# A nanobody against a DUF4286 family protein

The target is a DUF4286 family protein from the Bacteroidota/Chlorobiota group.

Target sequence: MIYEVTVRVESHRNGDWVMWIHPHVSRVLATGCFHKATVEQALTNEPADIYEYVIRYSFCHLNDFYRYERDHAAAMRLEGIQFFGNAISATRRLLKQIS

Starting nanobody: DVQLVESGGGLVQPGGSLRLSCAYSGSSLSLLSMDWYRQAPGKERELVAGILLYGPNYADSTNYADSVKGRFTISRDSAKNTVYLQMNSLKPEDTAVYYCNAVVREGSVYELYWGQGTQVTVSS

The two are predicted to dock like this:
Amino acid sequence: MIYEVTVRVESHRNGDWVMWIHPHVSRVLATGCFHKATVEQALTNEPADIYEYVIRYSFCHLNDFYRYERDHAAAMRLEGIQFFGNAISATRRLLKQIS
Amino acid sequence: DVQLVESGGGLVQPGGSLRLSCAYSGSSLSLLSMDWYRQAPGKERELVAGILLYGPNYADSTNYADSVKGRFTISRDSAKNTVYLQMNSLKPEDTAVYYCNAVVREGSVYELYWGQGTQVTVSS
């Protein structure tokens, strides 16, 4: 199962975000709720002043995600808000692999 | 292929000291963090201390649980991908199984690894 976070970053903060995201993902994984993550840049049709990234966190059981949302999600989201404010925005969804 | 190996646990009297080691034996991937957790019987696993690595040009960042500040010190040997937990002024409430974990990045992929744990017992 995948917890997907799509992040849109204003171009003037992109350099900071690219450096910041590595330790941030590390802290999310260190909670033990997810065992793997990937970070990719979206290359399709973005406004000139916006970069888009997709972070995908892998988990085995839906209860791992519920534990993350209960115990950690607010703190992890606050990290982004405190450092970037309105220069970033995020959307989130859960994905299940077909089969 | 990839392992975390904890060592240095044992039995010690109150007020004593122990030094735990956690060695990451994988390929030369970039480590992002190595953390120590502990779990006492009937308790939830809790963070003890962590070291966050911001890549080759950044200084390491350490974090400690309030219950161990001033008594425990986390450090690393970057040449060996090894993290140490120096535990001083040990108390009976420090008795637990101590686990290390590591977050490793290769390209766009991040992975979490856990060790098997090492027992620390503080008793008269």

All structures and binding effects here are computed rather than measured.

## CDR2 and the target helix

If we change binder leucine 52 to glutamate in CDR2 (numbering sequentially along each chain), we see tighter predicted binding. Leu52 rests on target Pro23, whereas Glu52 lies against target Arg27 and forms a salt bridge. That charge pairing probably explains the gain, and this variant becomes the running best.

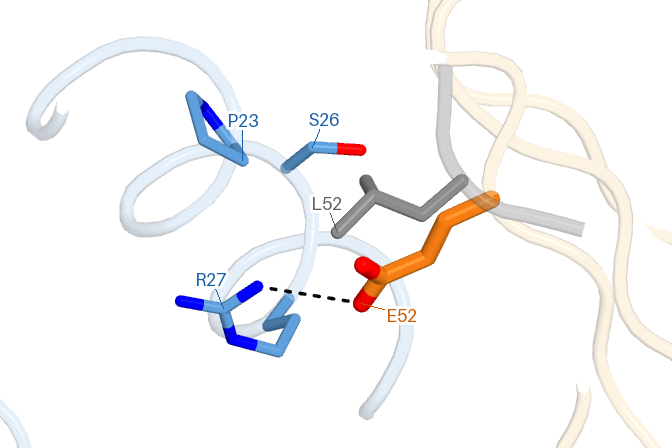
Leucine 52 to glutamate near target Pro23, Ser26 and Arg27, with the old side chain gray, the new one orange and target residues blue. Here and below, any dashes link polar atoms that lie close in one sampled model; some don't hold up in repeat predictions, and the text doesn't count them.

## The loops along the helix and strand

Against the running best, the variant combining leucine 32 to methionine in CDR1 with serine 108 to proline and tyrosine 110 to glutamine in CDR3 wins on predicted affinity. Met32 touches target His22 as well as Ser26, and Pro108 preserves a backbone hydrogen bond to target Val39. Gln110 trades the ring's broad packing for hydrogen bonds to the target backbone at His22 and Ser26, while still touching Val25 and pairing with Ala37.

Elsewhere, binder Glu111 picks up target Lys36, binder Ser33 loses its bond to target Ser26, and binder Leu112 leaves target Leu29. All three replacements carry forward, though none can be credited alone.

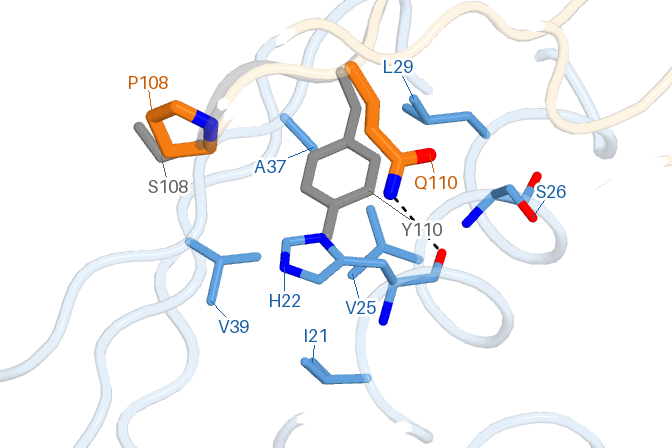
Tyrosine 110 to glutamine and serine 108 to proline, with target His22, Ser26, Ala37 and Val39.

Glycine 107 to asparagine, applied to this binder's CDR3, yields a looser complex in the model. Gly107 only grazes target His22, and asparagine finds no lasting contact, so the contacts explain little. The loop may need the flexibility of glycine, which stays.

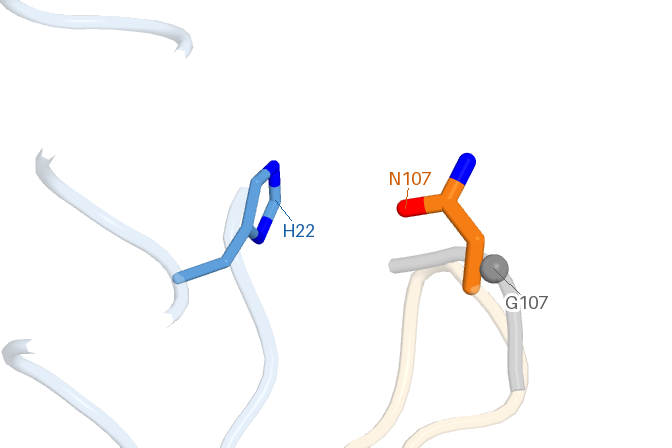
Glycine 107 to asparagine beside target His22.

Together, tyrosine 54 to glutamine in CDR2 and glutamate 111 to aspartate and leucine 112 to phenylalanine in CDR3 are expected to weaken the complex greatly. In the running best, Tyr54 brushes target Pro23, Glu111 lies against target Lys36, and Leu112 touches target Gly32 and pairs with the His35 backbone. The variant cannot be placed reliably, so the cause is unresolved, and it is dropped.

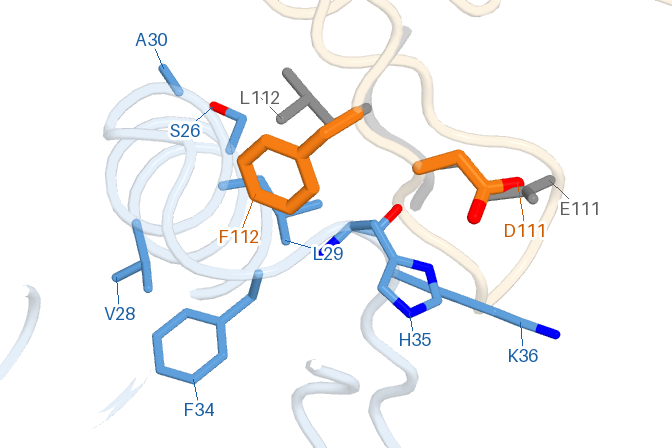
Leucine 112 to phenylalanine and glutamate 111 to aspartate, overlaid on the earlier pose near target His35 and Lys36.

If we change binder glutamate 52 to phenylalanine, predicted binding holds about steady. The salt bridge goes, but the ring lies against target Arg27 and Ala30, and binder Tyr58 gains contact with target Met19. Packing seems to make up for the lost charge pair. The running best keeps Glu52.

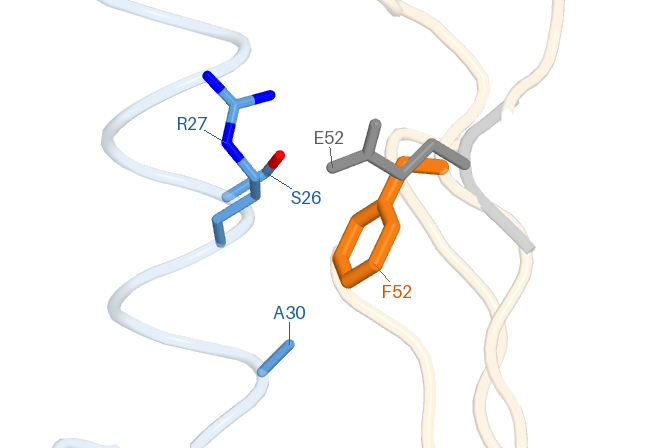
Glutamate 52 to phenylalanine with target Ser26, Arg27 and Ala30.

Against the running best, the variant with tyrosine 54 to isoleucine, glutamate 111 to tryptophan and leucine 112 to phenylalanine loses heavily on predicted affinity and is set aside. Again no dependable pose emerges. Both variants at these positions share Phe112, which might crowd the backbone pairing with target His35, but both also remove Tyr54 and Glu111.

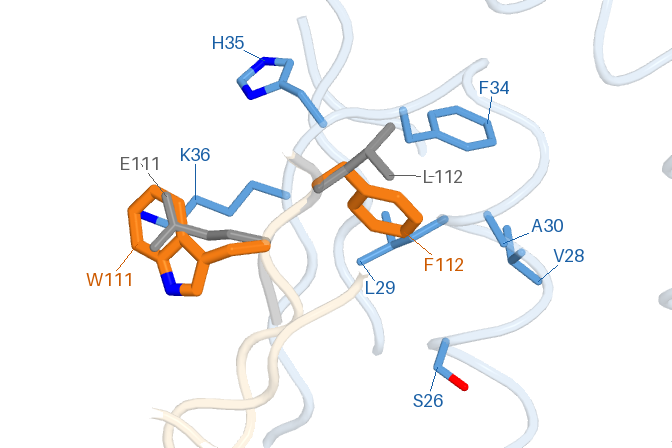
Leucine 112 to phenylalanine and glutamate 111 to tryptophan, overlaid on the earlier pose near target Leu29, His35 and Lys36.

## CDR3 and its backbone pairing

Glutamine 110 to isoleucine, applied to the running best, yields a much looser predicted binder, with no trustworthy placement. Isoleucine cannot make glutamine's side-chain hydrogen bonds to the target helix, and its branching close to the backbone may fit poorly beside target Val25 and Ala37. Gln110 stays.

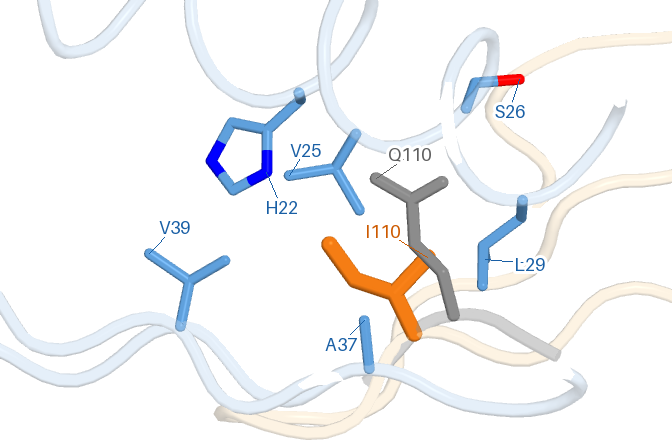
Glutamine 110 to isoleucine among target His22, Val25, Ser26 and Ala37.

Changing binder leucine 112 to proline is expected to weaken the complex severely. Proline lacks an amide hydrogen and constrains the chain, so it plausibly breaks leucine's backbone pairing with target His35, although the modelled pose is too uncertain to show this. Leucine is retained.

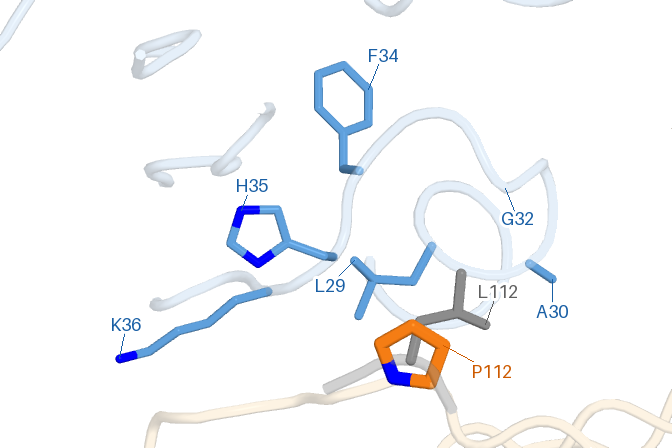
Leucine 112 to proline near target Gly32, Phe34 and His35.

If we change binder asparagine 101 to threonine, early in CDR3, we see tighter predicted binding. Asn101 only skims target Ala30, and threonine makes no persistent contact, so the contacts do not explain the gain. An effect on loop shape is possible. Thr101 joins the running best.

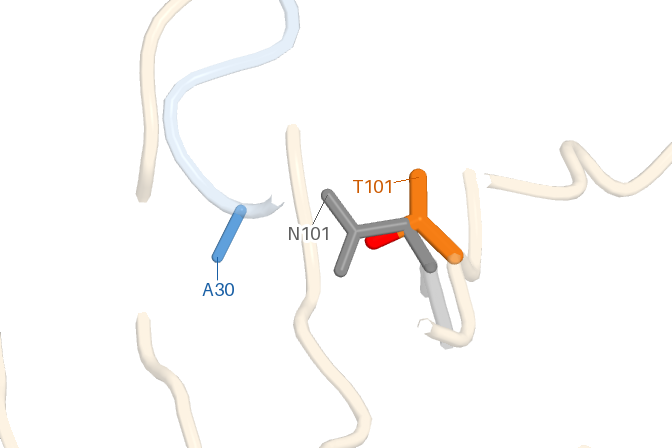
Asparagine 101 to threonine near target Ala30.

Against this running best, the variant with arginine 105 to methionine, valine 109 to isoleucine and glutamate 111 to arginine loses by a wide margin on predicted affinity. Methionine cannot reproduce Arg105's hydrogen bond to target His22, and Arg111 might repel target Lys36, which both Val109 and Glu111 touch. Without a reliable pose these remain guesses, and nothing carries forward.

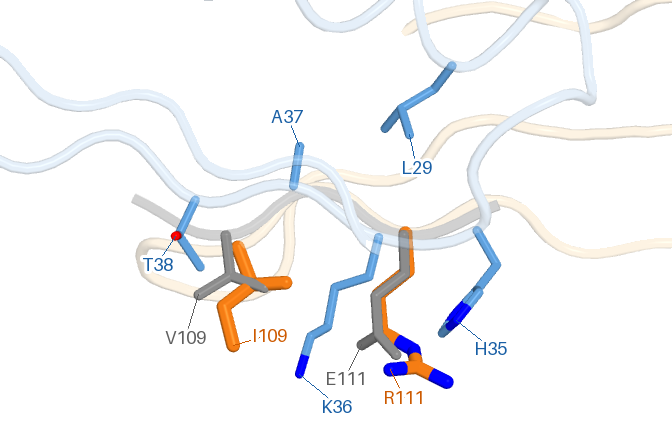
Valine 109 to isoleucine and glutamate 111 to arginine along target His35, Lys36 and Thr38.

Arginine 105 to threonine, glutamine 110 to methionine and glutamate 111 to leucine, applied together, yield a looser predicted binder. Thr105 loses hold of target His22. Met110 keeps the pairing with target Ala37 but offers the helix only packing, while Leu111 still meets target Lys36. Binder Pro108 also loses its backbone bond to target Val39. The missing hydrogen bonds are a likely cause, and the variant is discarded.

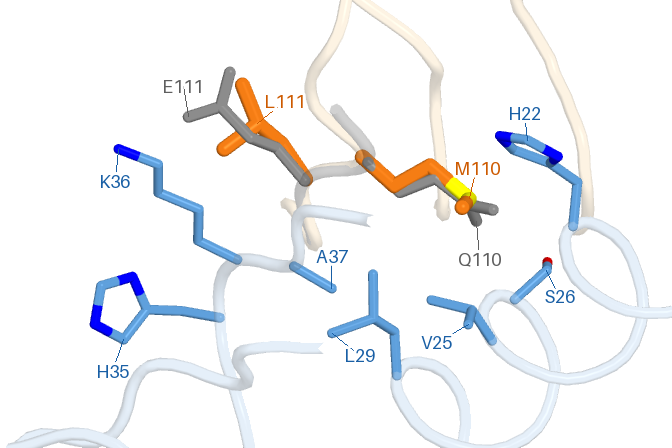
Glutamine 110 to methionine and glutamate 111 to leucine with target His22, Val25, Lys36 and Ala37.

Changing binder valine 109 to threonine is expected to leave the complex about as stable. The similarly shaped threonine keeps the contact with target Lys36 and adds one with Thr38, suggesting that a hydroxyl is tolerated here. Val109 remains.

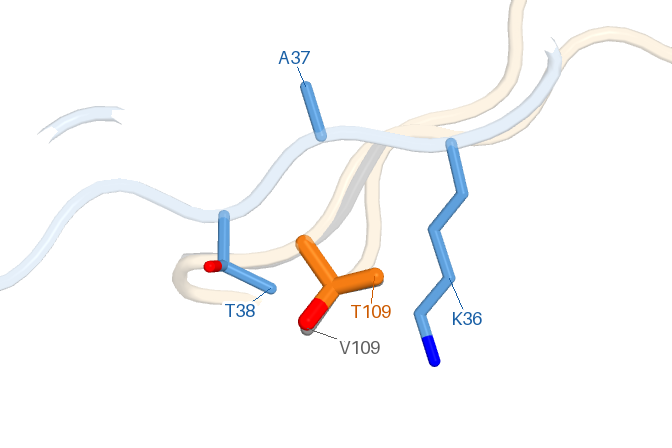
Valine 109 to threonine beside target Lys36, Ala37 and Thr38.

## The helix face from His22 to Ala30

If we change binder serine 33 to isoleucine in CDR1 and proline 108 to aspartate in CDR3, we see tighter predicted binding. Where serine hardly reaches target Ala30, isoleucine covers Ser26, Arg27 and Ala30. Asp108 keeps the backbone bond to target Val39 and adds packing and a hydrogen bond with His22, while binder Val109 gains target Thr38. Either the fuller packing or the new polar contact could be responsible, and both replacements carry forward.

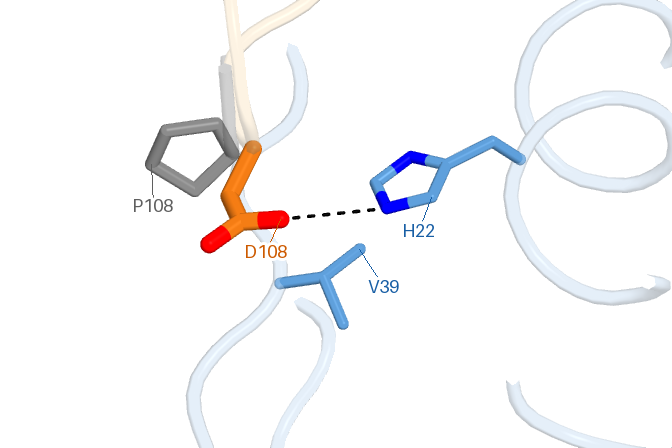
Proline 108 to aspartate with target His22 and Val39.

Against the running best, the arginine 105 to threonine variant loses on predicted affinity. The shorter side chain no longer lies against target His22, and binder Asp108 loses its hydrogen bond to that histidine. A new bond from binder Gln110 to target Ser26 apparently does not compensate. Arg105 stays, and may help position Asp108.

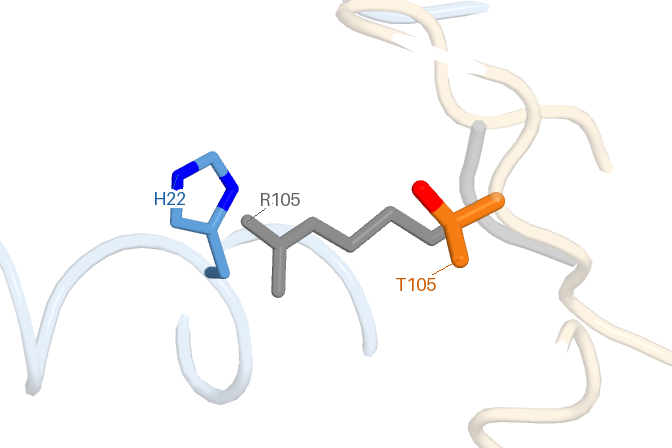
Arginine 105 to threonine beside target His22.

Isoleucine 33 to threonine and arginine 105 to valine, applied to this binder, yield a far looser predicted complex. Val105 falls short of target His22, and binder Asp108 again loses its bond there. Thr33 only brushes target Ser26 and Ala30. Thinning both helix contacts at once probably accounts for the large drop, and neither replacement is kept.

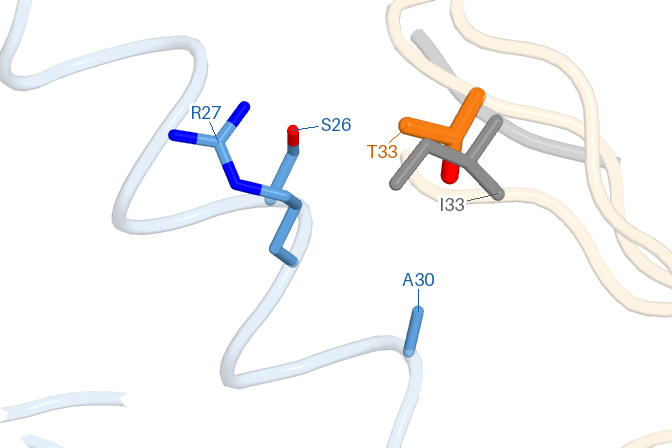
Isoleucine 33 to threonine with target Ser26, Arg27 and Ala30.

Tyrosine 54 to leucine in CDR2 with valine 103 to methionine in CDR3 is expected to weaken the complex greatly. Leu54 meets target Met19 instead of Pro23. Val103 sits on target Ser26, Leu29 and Ala30, whereas methionine reaches His22, Val25 and Ser26. The binder shifts, with its Ile33 sliding from target Ser26 and Arg27 to His22 and Pro23. Binder Met32 leaves target Ser26, which now bonds to binder Asp35. Methionine may be too long here, though its effect is not isolated, and the variant is dropped.

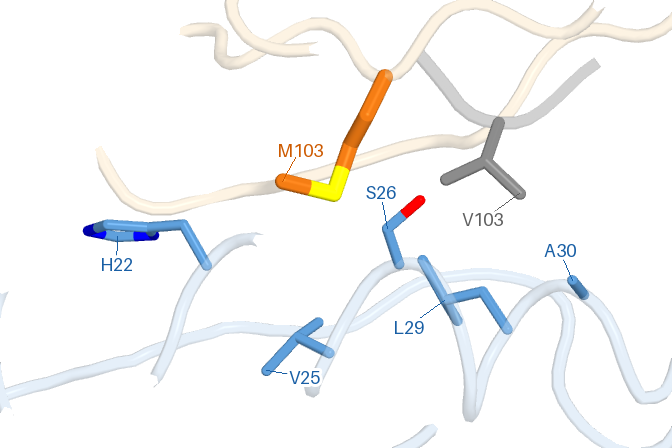
Valine 103 to methionine among target His22, Val25, Ser26, Leu29 and Ala30.

## The whole interface

The best design carries Met32, Ile33, Glu52, Thr101, Asp108 and Gln110, and is predicted to bind far more tightly than the starting nanobody, in a confidently modelled pose.

Final sequence: DVQLVESGGGLVQPGGSLRLSCAYSGSSLSLMIMDWYRQAPGKERELVAGIELYGPNYADSTNYADSVKGRFTISRDSAKNTVYLQMNSLKPEDTAVYYCTAVVREGDVQELYWGQGTQVTVSS

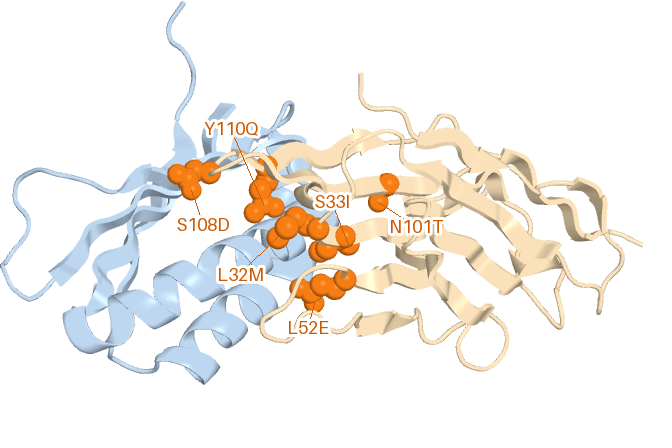
The final complex, with the target pale blue, the binder pale orange and side chains that differ from the start as orange spheres.

The predictions favor a CDR3 whose backbone at positions 108, 110 and 112 pairs with target Val39, Ala37 and His35. Glutamine at 110 adds hydrogen bonds to the helix, while aspartate at 108 and a long arginine at 105 engage target His22. Along that helix, they favor nonpolar packing from binder Met32, Ile33 and Val103, and an acidic or aromatic residue at 52 against target Arg27. In the framework, Tyr37 bonds to the target backbone and Glu44 pairs with target Arg70, though neither is varied. Binder position 109 accepts valine or threonine, and 101 prefers threonine to asparagine.

They disfavor asparagine at binder position 107, isoleucine at 110, proline at 112 and short side chains at 105. Added bulk at 103 or 112 and replacements at 54 or 111 also look risky, but that evidence comes only from combinations.